An arginine on a strand of the target touches CDR1, CDR2 and the framework of the starting nanobody at once. That target is a PemK-like, MazF-like toxin of a type II toxin-antitoxin system from Paracoccaceae. All structures here are modeled, so every effect on binding is a prediction.

Target sequence: MRDAAAVPAGTQVPAVGSVHGFRFSFGEQNIRYPHPGIVVMSRVGQKDGKTRCGVIALAITHSTQKTNWDNKDVLRIPVQELERMGLDTAEQWVCLFEQAVAYFPEDTKWIASAGSAHLGQASESFTSLVLEAWNDFRRSR

Starting nanobody: DVQLQESGGGLVQAGGSLRLSCAASGSDTIYFLDGWWRQAPGKEREFVARIYDVSYTKLADSVKGRFTISIDSAENTLALQMNRLKPEDTAVYYCFAVSYREYWGQGTQVTVSS

Predicted complex (target, then binder):
């Protein structure tokens, strides 16, 4: 994907740390419903003669499978960040092992509980923690 | 598959500058030119610089203030501008890209003489 010299009118470029709906696989139990994801990488470029925006997002989940995960595979979302990120008040985690690679906004998905495909934005400090955790996770693999 | 090609390495005197470039080819899948890592002889590979978007980058402490990472939108390449080079910057520099998997270049040698 190449960066465009100029971003055409109407092109949406999501910020790193923004939260939107995406389809995640969660292993082979392909999820029938979209989940929130936090954007950790965002890039505008050219694909097939069109200006496109690509993102990498990490899944956010209430996961009932927490006891099957290593603590280093997830990052707990602080209560203060939940509202900012447009999430409900239940305990939730960023899944460092589960990413979506997607075109934005074309591949975003409606999240019924939020009534939107766009949910919110993490603080700069929590965004930095997510990026560091993701970098550390990738290095140990 | 994404194939990465680094360029711009070479021999330079201490205090000099070099600009590394990395271009990707060969894939129909979405990918992101992520950053640079380096490895000196007998040492482990270490992080140098990463770009998440045009306004969000991270540099290793040892290169802050001397190196700048950027995406060249006209050429669609990842660049590392290296200024005020020191002998301890001598290493093979690797370009790194991310998709559903990780891709590494073959590396380019940077040698900084005293």
């Amino acid at each position: 994907m190449r960066d465009a010299a100029a971003v055409p009118a109407g092109t949406q470029v999501p910020a790193v740390g923004s939260v939107h709906g995406f389809r995640f696989s969660f292993g082979e139990q392909n999820i029938r419903y979209p989940h929130p994801g936090i954007v950790v990488m965002s890039r505008v470029g050219q694909k097939d003669g069109k200006t496109r925006c690509g993102v990498i997002a990490l899944a956010i989940t209430h996961s009932t499978q927490k006891t099957n995960w290593d603590n280093k595979d997830v990052l707990r979302i602080p209560v203060q960040e939940l509202e900012r990120m447009g999430l409900d008040t239940a305990e939730q985690w960023v899944c460092l092992f589960e990413q979506a690679v997607a075109y934005f906004p074309e591949d975003t998905k409606w999240i019924a509980s939020a009534g939107s495909a766009h949910l919110g934005q993490a603080s700069e400090s929590f965004t930095s923690l997510v990026l560091e955790a993701w970098n550390d996770f990738r290095r140990s693999r | 598959d994404v194939q990465l090609q680094e360029s711009g390495g070479g021999l330079v005197q201490a205090g000099g500058s070099l600009r590394l470039s990395c271009a990707a080819s060969g894939s129909d899948t979405i990918y992101f030119l992520d950053g640079w890592w380096r490895q000196a002889p007998g040492k482990e590979r270490e992080f140098v610089a990463r770009i998440y978007d045009v306004s969000y980058t991270k540099l290793a402490d040892s290169v802050k203030g001397r190196f700048t990472i950027s995406i060249d939108s006209a050429e669609n390449t990842l660049a590392l501008q290296m200024n005020r080079l020191k002998p301890e910057d001598t290493a093979v520099y690797y370009c790194f890209a991310v998709s559903y998997r990780e891709y590494w270049g073959q590396g380019t040698q940077v040698t900084v003489s005293s």

Numbering is sequential along each chain, not by an antibody scheme, and the arginine is Arg43. Each mutant is made from, and compared with, the running best, initially the starting nanobody.

F32Y ranks far worse. In CDR1, Phe32 rests against target Met41, Arg43, Gly54, Val55 and Ile56, whereas the mutant cannot be placed reliably. This largely nonpolar pocket probably accommodates an added hydroxyl poorly.

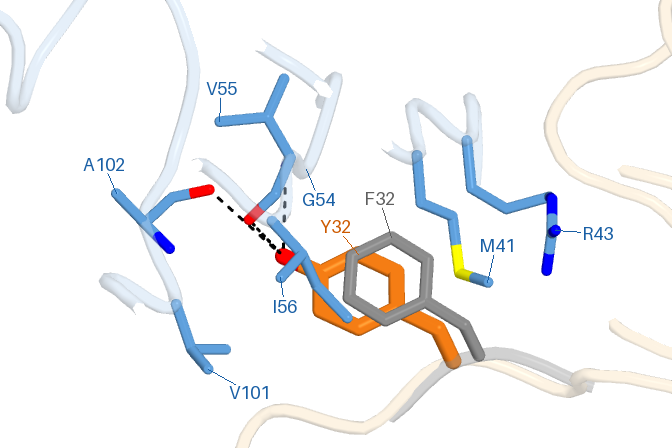
F32Y, with the old side chain gray, the new one orange and target residues, including Met41, Arg43 and Ile56, blue. Here and below, any dashes link polar atoms that lie close in one sampled model; a bond that most other predictions lack is treated as absent in the text.

Y52F with K58T leaves predicted binding about the same. In CDR2, Phe52 still lies against target Leu131 and Trp134 but lacks the tyrosine's hydrogen bond to Asn135, and Thr58 gives up a salt bridge to target Glu132. Neither polar link appears essential.

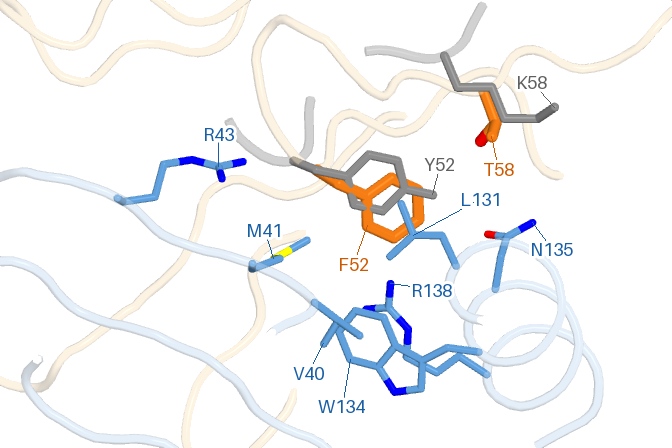
Y52F and K58T near target Leu131, Trp134 and Asn135.

I30N is predicted to bind more weakly. Ile30 in CDR1 covers target Gly54, Val101 and Tyr103, a patch likely to suit a hydrocarbon better than an amide. The mutant's binding mode is uncertain.

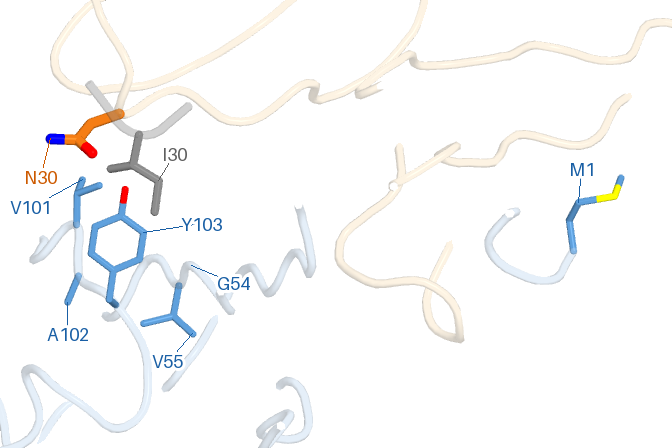
I30N beside target Gly54, Val101 and Tyr103.

The calculation disfavors Y52G with Y56G. Both CDR2 tyrosines lean on target Leu131, and Tyr56 also reaches target Val16, Thr127 and Ser128. No dependable complex emerges; glycines remove this packing and may loosen the loop.

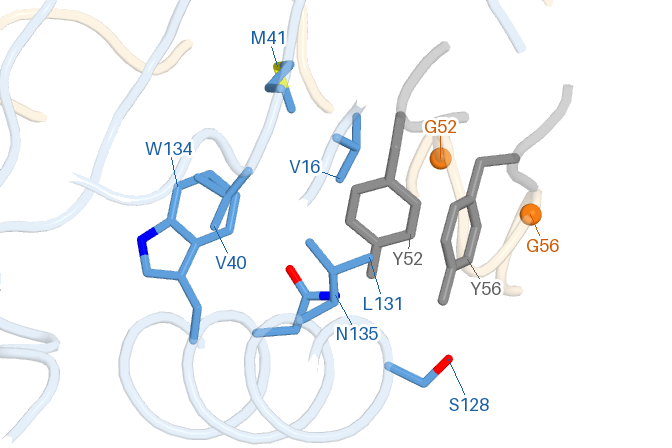
Y52G and Y56G with target Val16, Leu131 and Trp134.

For Y52V with Y100L, predicted binding is weaker. The pair removes the ring against target Leu131 and Trp134, along with a CDR3 tyrosine that touches target Val101 and hydrogen-bonds to its backbone. The new contacts are unresolved, and either loss could be responsible.

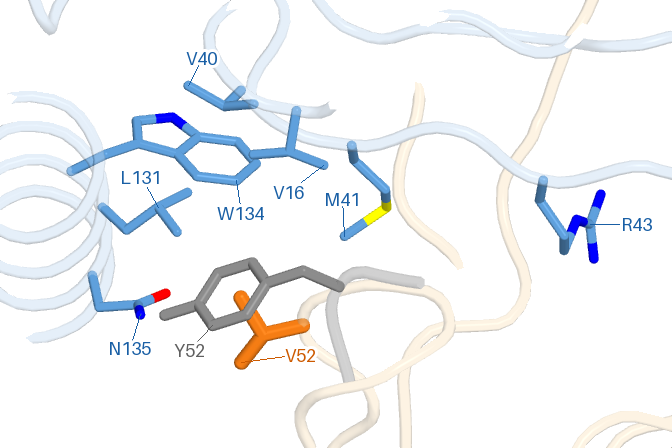
Y52V among target Met41, Leu131 and Trp134.

V98T ranks better and becomes the running best. This CDR3 position exchanges contact with target Ile56 for Met41, while binder Lys58 stops packing against target Glu132. A small polar group may suit a spot near target Arg138, though the contacts do not clearly explain the gain.

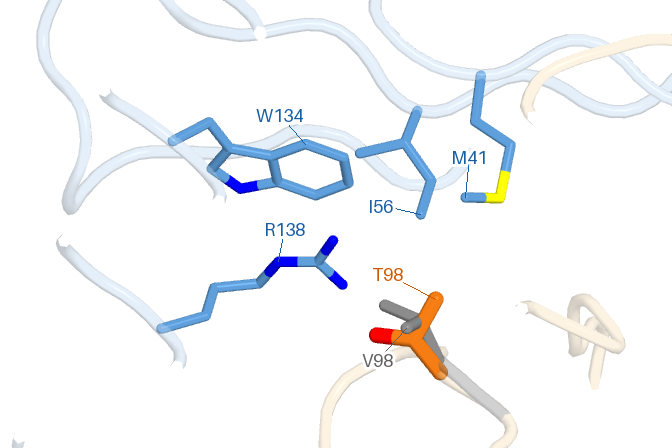
V98T near target Met41, Ile56 and Arg138.

Y52I with E102G ranks worse. Binder Ile52 turns to target Val16 and Met41, leaving the helix residues Leu131, Trp134 and Asn135. Glu102 in CDR3 only grazes target Arg138 and Arg141, and glycine makes no lasting contact, so the lost ring is a plausible but unproven cause.

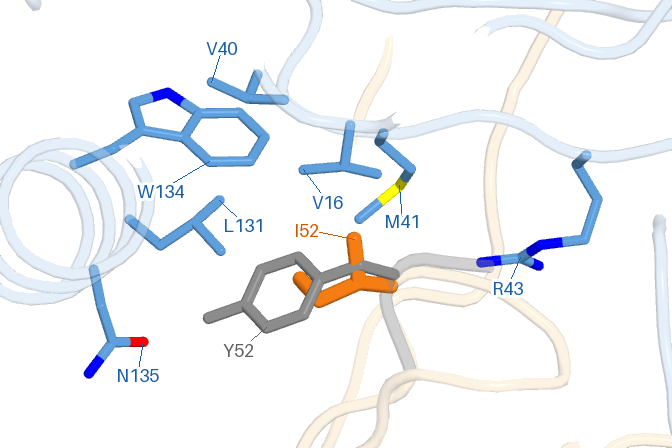
Y52I with target Val16, Met41 and Leu131.

Y52L alone is disfavored by the calculation. Leucine touches target Met41 and Leu131 but loses Trp134 and the hydrogen bonds to Ser42 and Asn135. A flat ring seems to fit between strand and helix better than this branched chain.

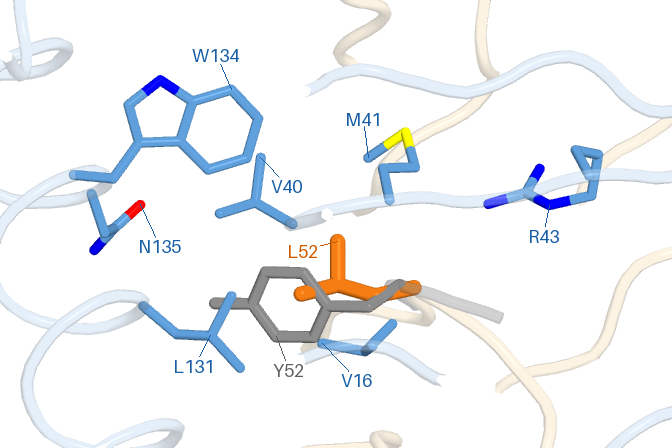
Y52L beside target Met41, Leu131 and Trp134.

Y52F alone ranks level with the running best and is not kept. Phenylalanine retains target Leu131 and Trp134, and its backbone bonds to Arg43 in place of Ser42. Set beside the leucine result, this suggests that the ring matters more than the hydroxyl.

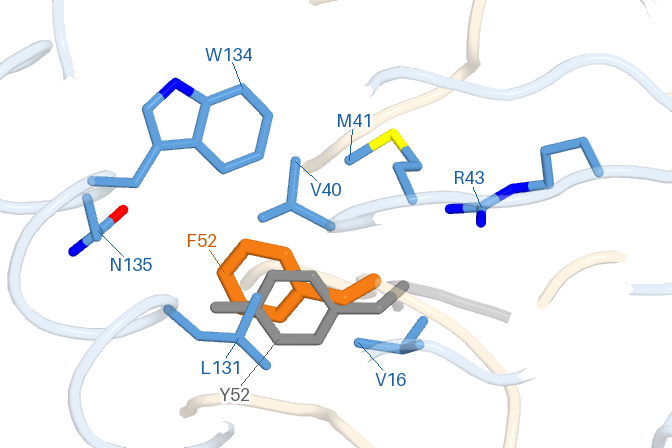
Y52F with target Arg43, Leu131 and Trp134.

With D34E and Y52I, predicted binding is essentially unchanged, and the running best stands. Binder Ile52 again trades the helix for target Val16 and Met41. In CDR1, Glu34 keeps the salt bridge to target Arg138 and adds contact with Met41, possibly offsetting the missing ring.

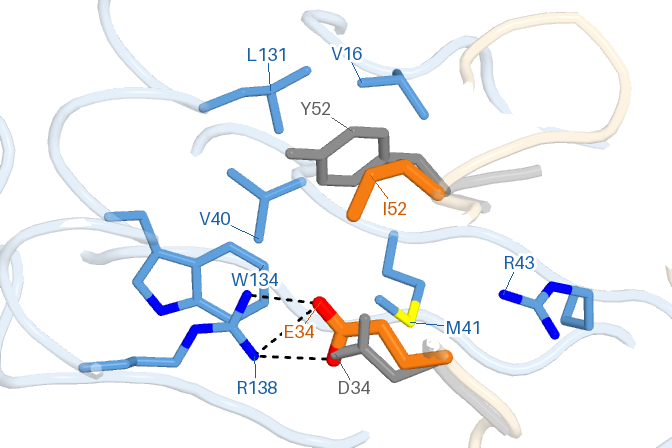
D34E and Y52I near target Val16, Met41 and Arg138.

S99I is predicted to bind more tightly and is carried forward. Ile99 in CDR3 preserves a backbone hydrogen bond to target Gln99 and adds nonpolar contact with Val101. The nanobody also shifts, bringing framework Ser73 and Asn76 onto target residues Val44 to Gln46, while binder Ile30 leaves target Val101. The gain may therefore extend beyond the new side chain.

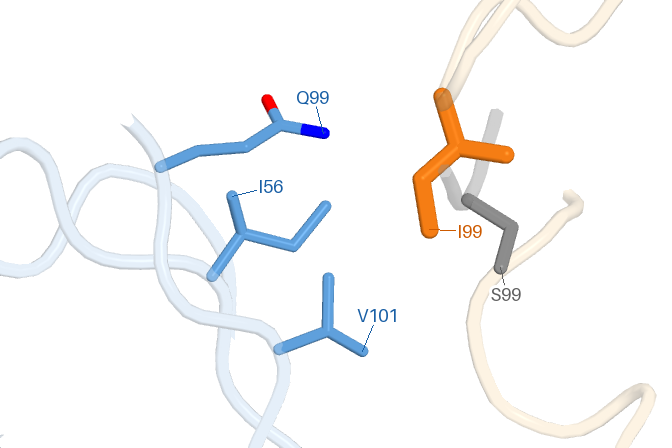
S99I beside target Ile56, Gln99 and Val101.

Y31F with Y52E ranks far worse, with no trustworthy model of the complex. Binder Tyr31, which lies on target Gly54 and Tyr103, loses only a hydroxyl, whereas Glu52 would put a charge beside target Leu131. The latter looks more disruptive, but the substitutions are not separated.

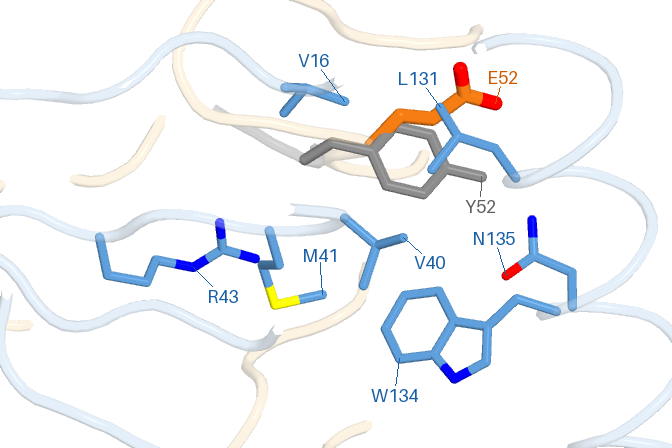
Y52E laid onto the earlier design's pose, near target Met41, Leu131 and Trp134.

I30L with D34E is favored by the calculation, and both are kept. Binder Leu30 contacts target Val44 and Gly45 instead of Gly45 and Tyr103, while Glu34 maintains the bridge to target Arg138. Both preserve their chemistry and may simply fit better; neither can be credited alone.

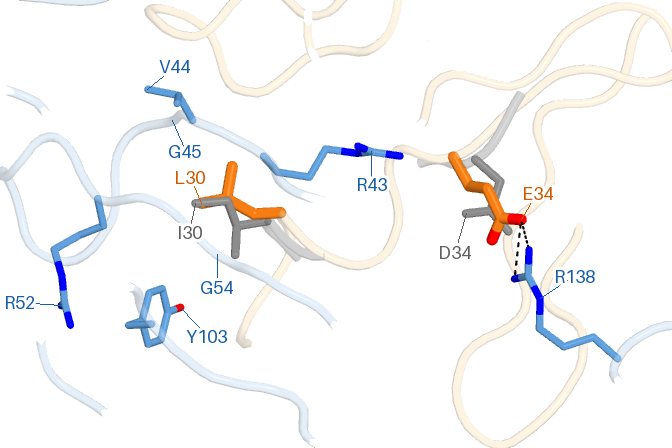
I30L and D34E with target Val44, Gly45, Tyr103 and Arg138.

Y52H with I99S gives stronger predicted binding and a new running best. Binder His52 lies against target Leu131 and Trp134, keeps the backbone pairing with Ser42, and hydrogen-bonds to the Val40 backbone instead of Asn135. The restored Ser99 gives up packing on target Ile56 and Val101 but bonds through its backbone to Gln99, and binder Leu30 settles onto target Gly54, Val101 and Ala102. A compact ring that also bonds to the strand is an appealing explanation, although histidine is not tested alone.

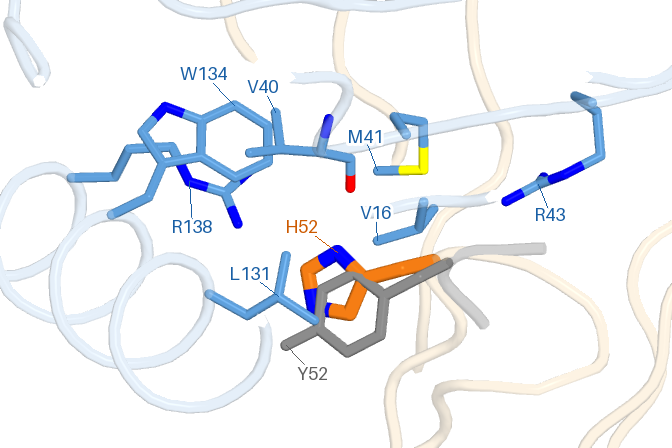
Y52H among target Val40, Leu131 and Trp134.

H52R with V54F is strongly disfavored. Binder Arg52 loses target Val40 and Trp134 and brings its positive charge close to target Arg138. Binder position 54 has no stable contact before or after, pointing to repulsion and poorer fit at position 52.

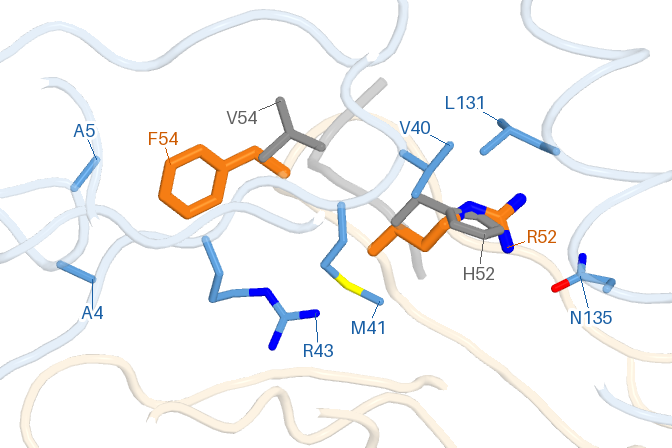
H52R and V54F with target Val40, Arg43 and Leu131.

For L33T, predicted binding is much weaker, and the mutant's placement is unclear. Binder Leu33 hydrogen-bonds to target Arg43 through its backbone, which threonine could also do, so this contact does not explain the loss. The leucine may support the shape of CDR1.

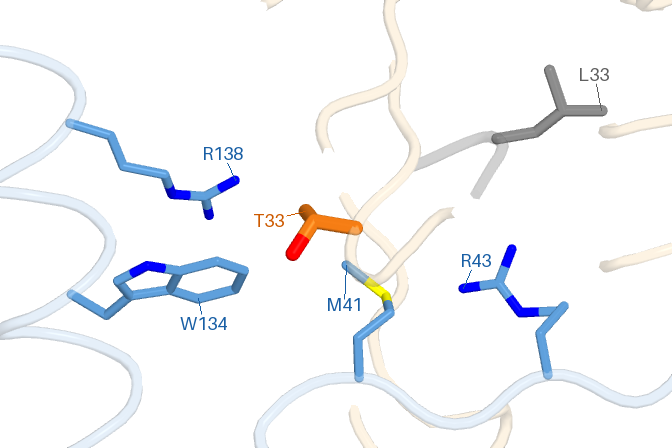
L33T laid onto the earlier design's pose, near target Met41 and Arg43.

E34D with D53A ranks far worse. Binder Asp34 keeps the bridge to target Arg138 but no longer reaches Met41. Ala53 in CDR2 loses the aspartate's packing against target Val16 and its hydrogen bond to that backbone, and framework Asn76 leaves target Gly45 and Gln46. Any of these losses may contribute.

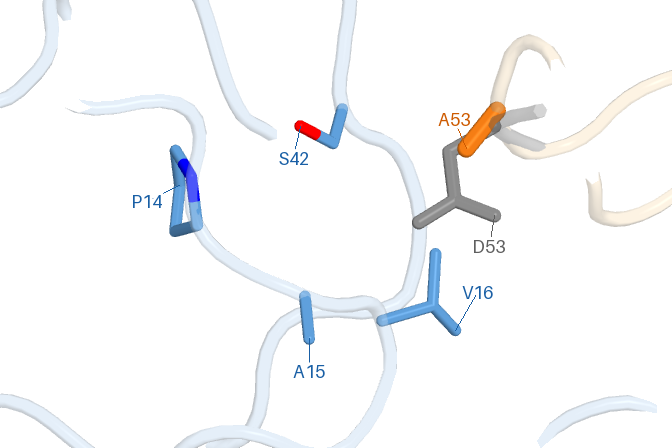
D53A beside target Ala15, Val16 and Ser42.

F32D with Y100L is predicted to bind far more weakly and yields no convincing complex. Binder Asp32 would bury a charge in the pocket by target Met41 and Ile56, and Leu100 cannot reproduce the tyrosine's hydrogen bond to target Val101. Both are plausible costs.

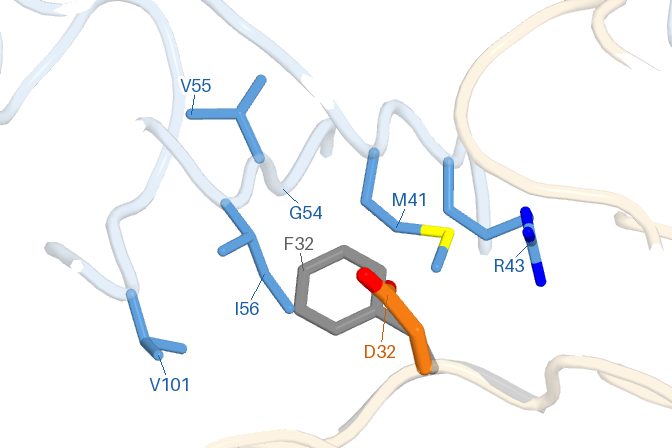
F32D laid onto the earlier design's pose, among target Met41, Arg43 and Ile56.

The overall best is the mutant produced by Y52H with I99S. It differs from the start by I30L, D34E, Y52H and V98T, ranks far better, and has a confidently modeled interface.

Final sequence: DVQLQESGGGLVQAGGSLRLSCAASGSDTLYFLEGWWRQAPGKEREFVARIHDVSYTKLADSVKGRFTISIDSAENTLALQMNRLKPEDTAVYYCFATSYREYWGQGTQVTVSS

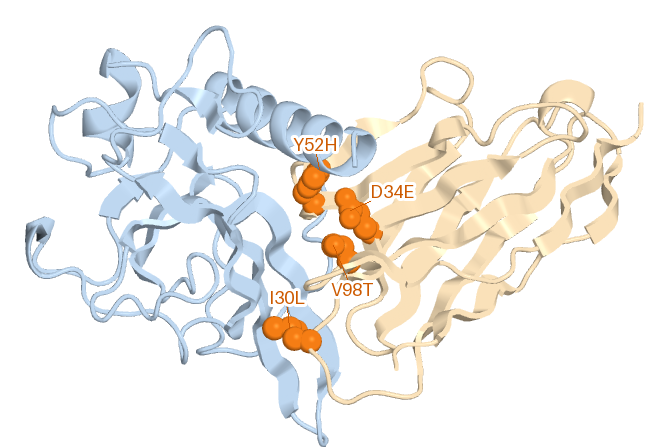
The final complex, with the target pale blue, the binder pale orange and the side chains from I30L, D34E, Y52H and V98T as orange spheres.

Against this target, the predictions favor nonpolar side chains on the strands: binder Phe32 in the pocket by target Met41 and Ile56, and binder Leu30 over target Val101 and Tyr103. At binder position 52 they favor a ring against target Leu131 and Trp134, with tyrosine and phenylalanine about equal and histidine in the best design. They also favor Leu33 and Thr98 in the binder. The best design pairs acidic Glu34 with target Arg138, Asp53 and Tyr56 with target Val16, and Tyr100 with target Val101, although these binder positions are tested only in combination. Backbone hydrogen bonds to target Ser42 and Arg43 accompany this packing.

The calculations disfavor a hydroxyl at binder position 32, an amide at 30, threonine at 33 and leucine at 52. On the less direct evidence of paired substitutions, they also argue against a charge at 32 or 52 and against stripping the CDR2 rings.